# A helical minibinder against a PsbP C-terminal domain-containing protein

The target was a PsbP C-terminal domain-containing protein from a Saprospiraceae bacterium. Its binding site was a sheet of strands bearing aromatic and polar side chains, bordered by helices and loops. The starting binder laid two helices and a short tail across this surface, using a chain of 75 residues.

Every structure and outcome here is a computed prediction, and none was measured in a laboratory.

Target sequence: MLSFLIALTSLNLTYESDTLFRSIEAGFEVRVPGEMIHDIKQFQTEIGEINYHSFYYQSESDTSGSFVYVISYYDSPALKIPADSVTLIEEFFQSTVEQAAMSLAGEVLILDDISYRGKYPGKFWRLHYNGGRSVMKTKAFLVEGRFYSVQVAVEARFSLSDEIDNFMNSFKLINIKY

Starting binder: MDDEEIEEIRKDAKKIKKSLKKQLKDEIKELKKEIKEIKKELKDKDIDDKEEEKLMRKLLRYEVMLVQLSENFGF

Folding the sequences together gives this model.
Amino acid sequence: MLSFLIALTSLNLTYESDTLFRSIEAGFEVRVPGEMIHDIKQFQTEIGEINYHSFYYQSESDTSGSFVYVISYYDSPALKIPADSVTLIEEFFQSTVEQAAMSLAGEVLILDDISYRGKYPGKFWRLHYNGGRSVMKTKAFLVEGRFYSVQVAVEARFSLSDEIDNFMNSFKLINIKY
Amino acid sequence: MDDEEIEEIRKDAKKIKKSLKKQLKDEIKELKKEIKEIKKELKDKDIDDKEEEKLMRKLLRYEVMLVQLSENFGF
């Protein structure tokens, strides 16, 4: 009986944050439960080469719910949208959100304009897909010719967990390229 | 700022999406095929819990990969 109570109290007292992942080249930091896998794809386009970076963390097989954390970015001259070009920024994010929803035949249930510290335009959305059993939450930002996407995919029954919100809210820009 | 500058940005974005659509076509097609196959396996009612968990983890990863390419590059 005593060991049963100790186990319950130990479980409830460990809301510790994960370790800090930090990349000066990628220009961000974030708190994640473990090591992120870094993948780079190189594409040739009519207006130059694009290096698409993604950083993935996949939940352990022995956790109580499956989730994936991902952060991606790429630089492009086509992303150098002047900050006062409200219409073009809106077109960019509407296309981004539409393509995300279409790719999984999903439904966007939350769509908010956000900013990074009042400086950089962004968008937040919550996508429901697989008949509502799966959720994807995304924060995306246009940062001076770079596009960042911070995303979590998870089963809907686990989508309101503190761990997911802690990851999403821990994203921080650390050096801003001009 | 002015209408010509805005239109040039739109034109450049369209060129990027068109180029990348060609380069990513086979990868996207294969990714969609793999997602469909996993979903078919998950419908098997005789699957045990550990195998189901393994398939769900793989499905989430592939779905994230698909969304990431789609939202960034437009398919």

## 1. Positions 10 and 71

The first design swapped R to K at position 10 and E to Q at position 71. Binder R10 had touched target L88 and formed a salt bridge with E91. Binder E71 had rested against target T96, A100 and W125 and hydrogen-bonded to S149 and Q151.

Computed binding held level, and the starting design remained the running best. Lysine kept the salt bridge, and glutamine kept the hydrogen bonds while losing T96 and W125. Both swaps preserved the polar pairings, which may explain the tie.

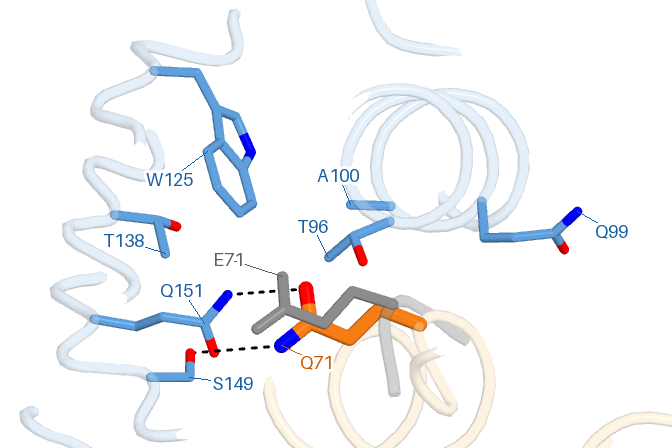
E to Q at position 71 near target A100, S149 and Q151, with the old side chain gray, the new one orange and target residues blue. The close-ups each come from a single predicted structure, whose polar contacts are dashed; a bond that most other predictions lack is treated as absent in the text.

## 2. Positions 12 and 71

This design combined D to L at position 12 with E to Q at position 71. Binder D12 had lain against target I47, and E71 against T96, A100 and W125, with hydrogen bonds to S149 and Q151.

The modelled interaction got stronger, and both swaps entered the running best. L12 reached target I47, P77 and A78, while Q71 kept its hydrogen bonds. Leucine plausibly suited that nonpolar patch better than a charged aspartate, although neither swap was tested alone.

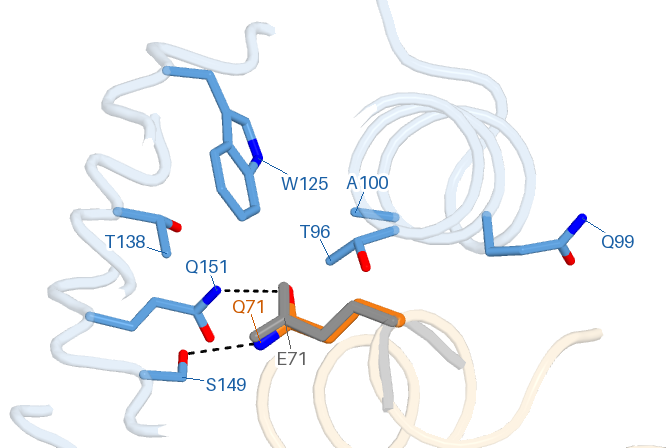
E to Q at position 71, with target T96, A100, S149 and Q151.

## 3. Positions 24 and 27

The swaps were L to F at position 24 and E to Q at position 27, both in the first helix. Binder L24 had leaned on target F43, and E27 had formed a salt bridge with target K41.

The design underperformed in silico and was dropped. F24 still met F43, but binder F73 lost it, and Q27 only grazed K41. The missing charge pair or crowding around F43 could have been responsible.

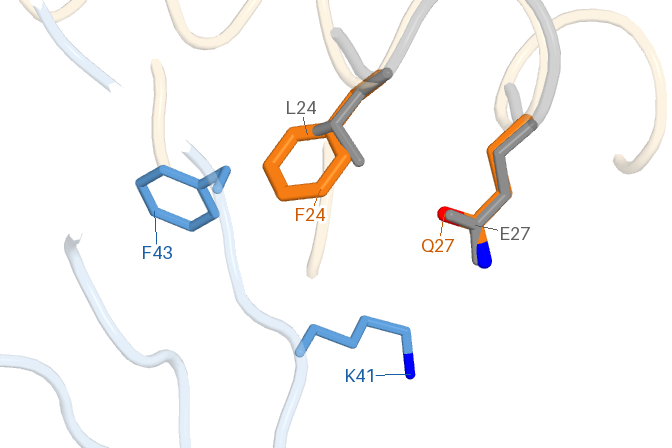
L to F at position 24 and E to Q at position 27, with target K41 and F43.

## 4. Position 20

A single swap, L to V at position 20, shortened a first-helix side chain that had touched target F43 and T45.

Computed binding went up, and this became the running best. V20 retained only F43, but binder I16 and F73 gained target I50, and binder K17 hydrogen-bonded to target Q99. Some other contacts were lost, including binder N72 with target F147. The smaller side chain may have let its neighbors settle more favorably.

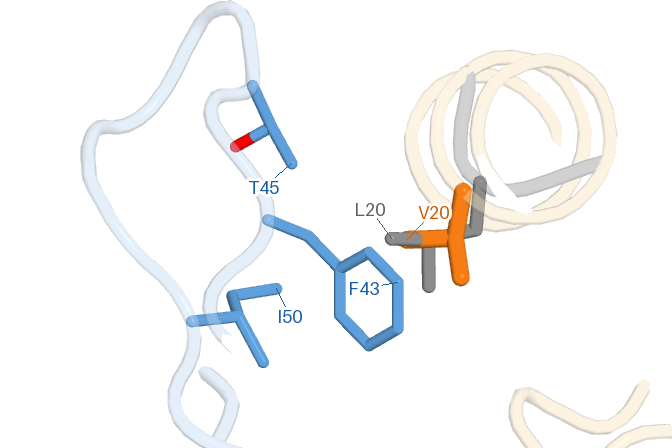
L to V at position 20, with target F43, T45 and I50.

## 5. Positions 68 and 72

Next came Q to N at position 68 and N to G at position 72. Binder Q68 had hydrogen-bonded to target Y52, S72 and Q151 and touched V70. Binder N72, in the tail, had lain against target Y52 and Y74, hydrogen-bonding to the former.

Predicted binding was little changed, and the running best stood. N68 kept the same hydrogen-bond partners and engaged Y52 more fully, perhaps compensating for G72, which made no lasting contact.

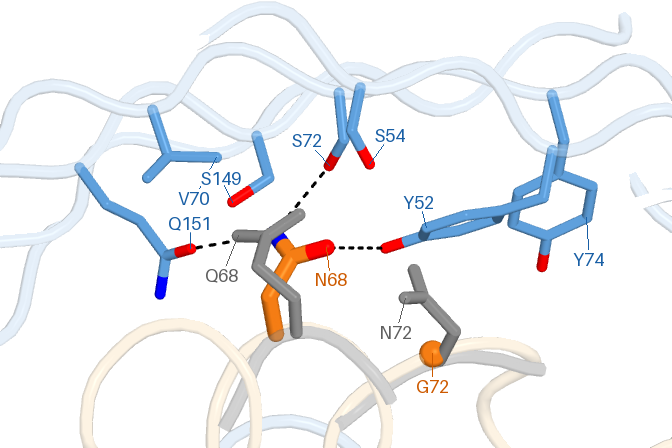
Q to N at position 68 and N to G at position 72, with target Y52, S72, Y74 and Q151.

## 6. Positions 16 and 19

This design swapped I to F at position 16 and S to E at position 19. Binder I16 had touched target I47 and I50, and S19 had hydrogen-bonded to the backbone of target Q44.

The modelled interaction was about as strong as before, so neither swap was kept. F16 additionally reached target T45, Y74, S76 and A78. E19 bonded to the backbone of target E46 but sat near its negative charge. Repulsion might have offset the ring's wider reach, but the pairing left that unresolved.

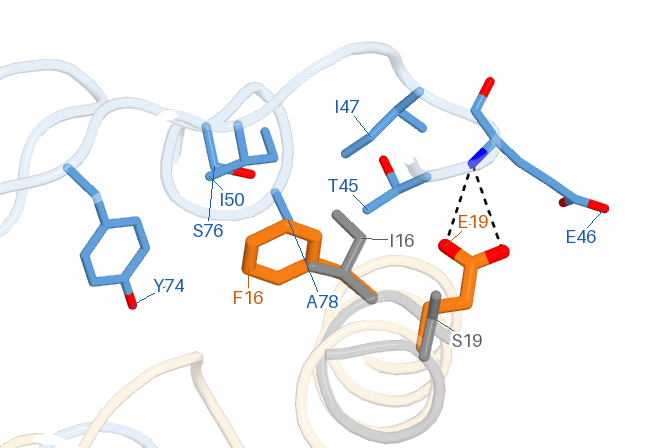
I to F at position 16 and S to E at position 19, with target E46, I47, I50 and Y74.

## 7. Positions 5 and 67

The swaps here were E to I at position 5 and V to Y at position 67. Binder E5 had lacked a consistent partner, while V67 had nestled among target A100, L104 and M136.

This design was expected to be a weaker binder and was set aside. I5 found target P82, and Y67 added a hydrogen bond to target Q151. However, binder M1 lost P82, I16 lost target I50, and K17 lost target S95. The bulky tyrosine may have displaced the binder, though isoleucine could also have contributed.

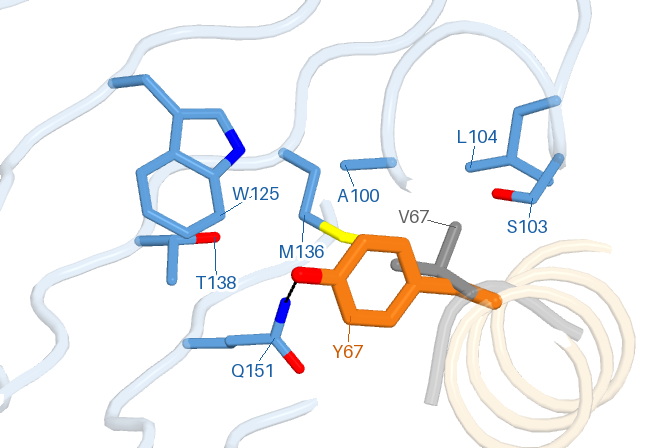
V to Y at position 67, with target A100, L104, M136 and Q151.

## 8. Positions 6 and 19

I to M at position 6 accompanied S to E at position 19. Binder I6 had rested on target L88, and S19 had bonded to the target backbone at Q44.

Computed binding barely moved, leaving the running best in place. M6 still covered L88. E19 again bonded to the backbone of target E46 while approaching its charge, suggesting that this loop tolerated glutamate without clearly rewarding it.

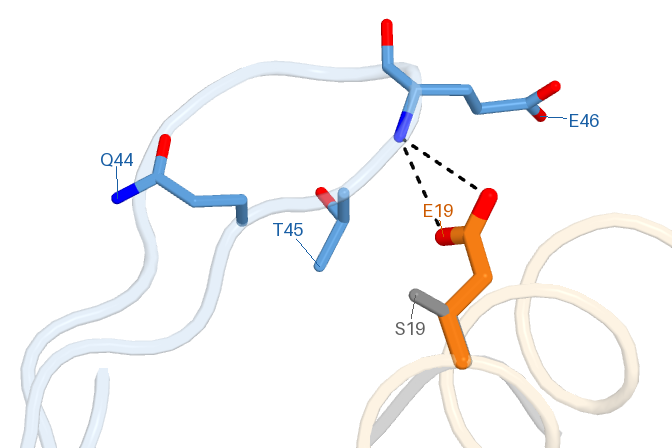
S to E at position 19, with target Q44, T45 and E46.

## 9. Position 53

The swap was E to D at position 53, in the second helix. Binder E53 had hydrogen-bonded to the backbone of target D62.

The design matched the running best in silico and was not adopted. The shorter aspartate lost that bond and only brushed target S61 and S66, so the bond probably contributed little.

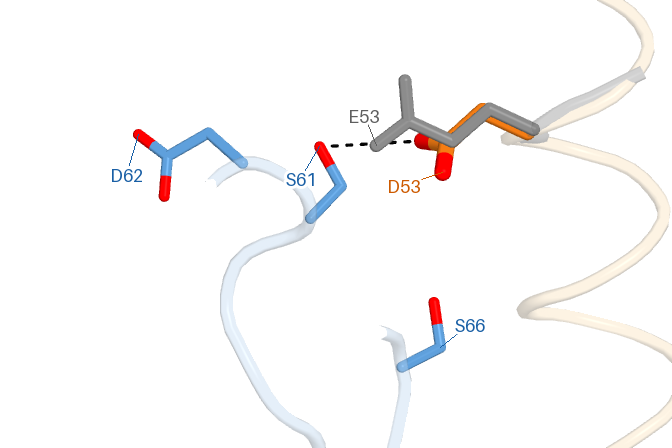
E to D at position 53, with target S61, D62 and S66.

## 10. Positions 6 and 64

This design paired I to V at position 6 with V to F at position 64. Binder I6 had contacted target L88, and binder V64 had sat on target V68 and V70.

No change in binding strength was predicted, and the running best stayed. V6 kept L88, while F64 spread onto target M136, Q151, V152 and A153. Binder Q68 lost its bonds to target S72 and Q151, so added packing may have been traded against polar contacts.

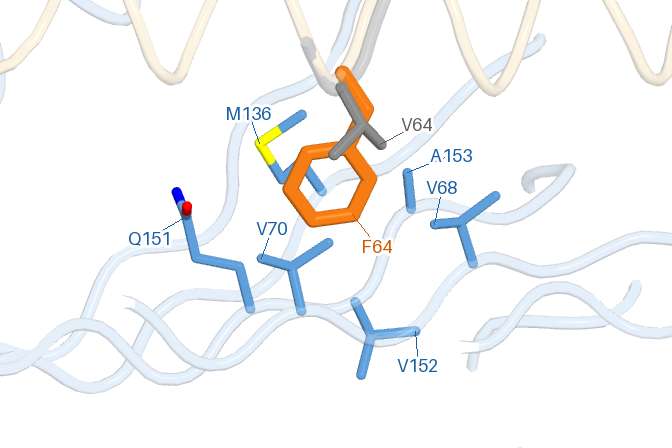
V to F at position 64, with target V68, V70, M136 and Q151.

## 11. Position 70

S to N at position 70 enlarged a second-helix residue that had only skimmed target Q99 and S103.

The modelled interaction neither strengthened nor weakened appreciably, and the swap was left behind. N70 hydrogen-bonded to S103, but such a bond may have gained little over bonding to water.

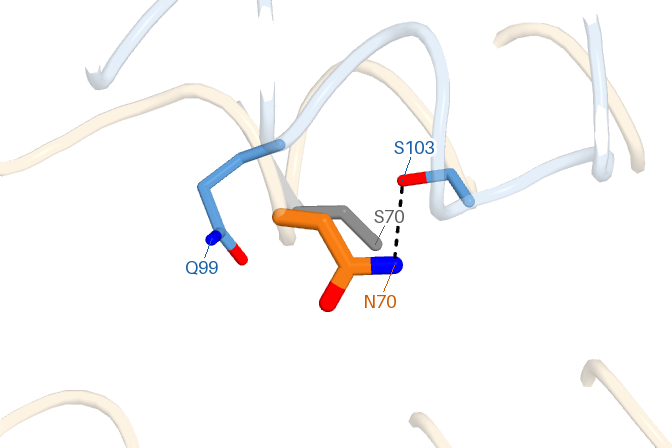
S to N at position 70, with target Q99 and S103.

## 12. Position 64

V to A at position 64 trimmed the binder side chain that had rested on target V68 and V70.

Computed binding was essentially unchanged, and valine stayed. A64 made only glancing contact with the sheet. Since phenylalanine had also been tolerated, a precise fit here appeared unnecessary.

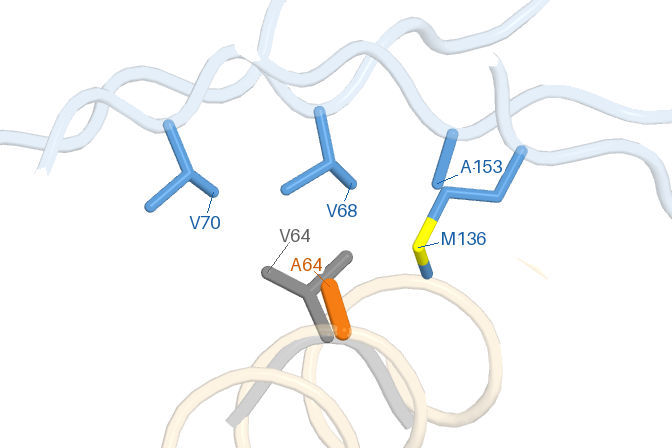
V to A at position 64, with target V68, V70, M136 and A153.

## 13. Positions 19 and 63

The swaps were S to T at position 19 and E to Q at position 63. Binder S19 had bonded to the backbone of target Q44. Binder E63 had touched target L104 and Y129 and hydrogen-bonded to N130.

In silico, the design tied with the running best, which was retained. T19 exchanged the backbone bond for contact with target T45. Q63 kept all of glutamate's partners, as might be expected of an amide of similar shape.

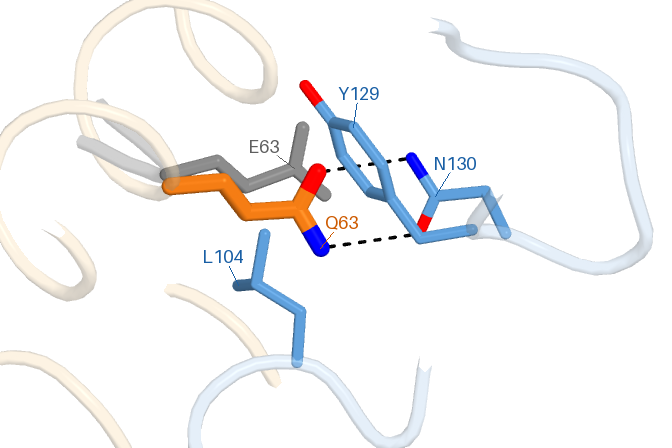
E to Q at position 63, with target L104, Y129 and N130.

## 14. Position 53

E to L at position 53 put a nonpolar side chain where the binder's glutamate had bonded to the backbone of target D62.

Expected binding remained about the same, and the swap was not carried forward. L53 lay against D62 without a hydrogen bond. Like aspartate before it, leucine suggested that this loop contact was dispensable.

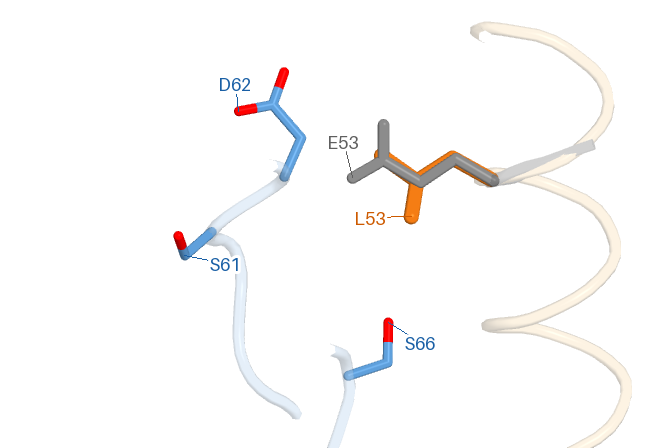
E to L at position 53, with target S61, D62 and S66.

## 15. Positions 60 and 70

This design swapped L to V at position 60 and S to E at position 70. Binder L60 had spanned target S66, F67, V68 and A153, while binder S70 had lightly touched target Q99 and S103.

The modelled interaction held steady, as did the running best. V60 kept only V68, and E70 rested against S103. The contacts did not explain why the lost packing carried no apparent cost.

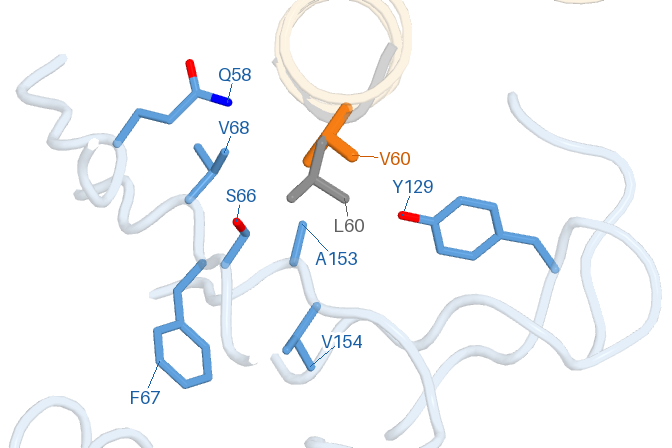
L to V at position 60, with target S66, F67, V68 and A153.

## 16. Position 63

E to Q at position 63 was made alone. Binder E63 had lain against target L104 and Y129, with a hydrogen bond to N130.

Computed binding stayed where it was, and glutamate was retained. Q63 preserved those contacts, implying that the negative charge was not required.

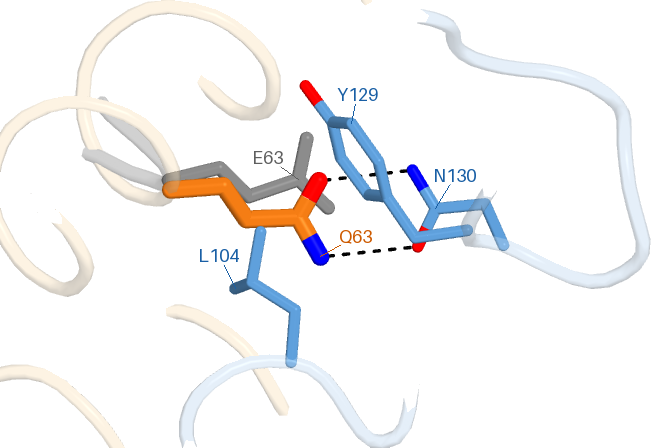
E to Q at position 63, with target L104, Y129 and N130.

## What the target favored

The overall best was design 4, carrying D to L at position 12, L to V at position 20 and E to Q at position 71. It was expected to be a far stronger binder than the start, and its interface was modelled with confidence.

Final binder: MDDEEIEEIRKLAKKIKKSVKKQLKDEIKELKKEIKEIKKELKDKDIDDKEEEKLMRKLLRYEVMLVQLSQNFGF

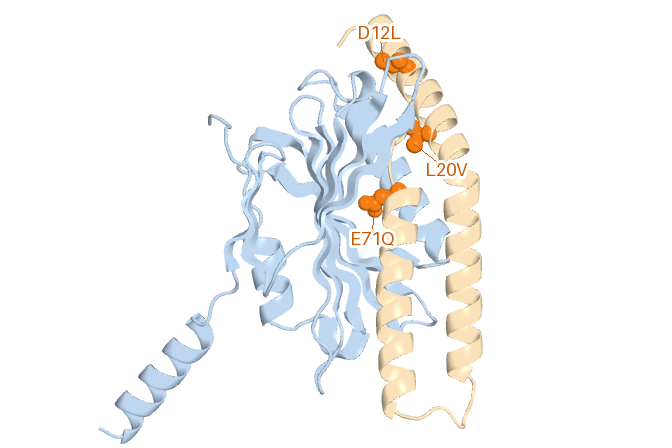
The whole final complex, with the target pale blue, the binder pale orange and the changed side chains as orange spheres.

Along the binder's first helix, the predictions favored nonpolar residues: leucine at 12 by target P77 and A78, isoleucine or phenylalanine at 16 by target I47 and I50, and compact valine at 20 by target F43. Salt bridges from binder R10 to target E91 and binder E27 to target K41 flanked them.

On the second helix, the favored design placed valine at 67 among target A100, L104 and M136. Amides at binder positions 68 and 71 hydrogen-bonded to the sheet, including target Q151. The tail's F73 and F75, never varied, covered further hydrophobic surface. Binder positions 6, 19, 53, 60, 63, 64 and 70 tolerated the alternatives tried.

The predictions argued against phenylalanine at 24 combined with loss of the charge at 27, and against tyrosine at 67 combined with isoleucine at 5. Overall, they favored well-fitted nonpolar side chains with the polar pairings preserved, and extra bulk or contacts did not reliably raise computed binding.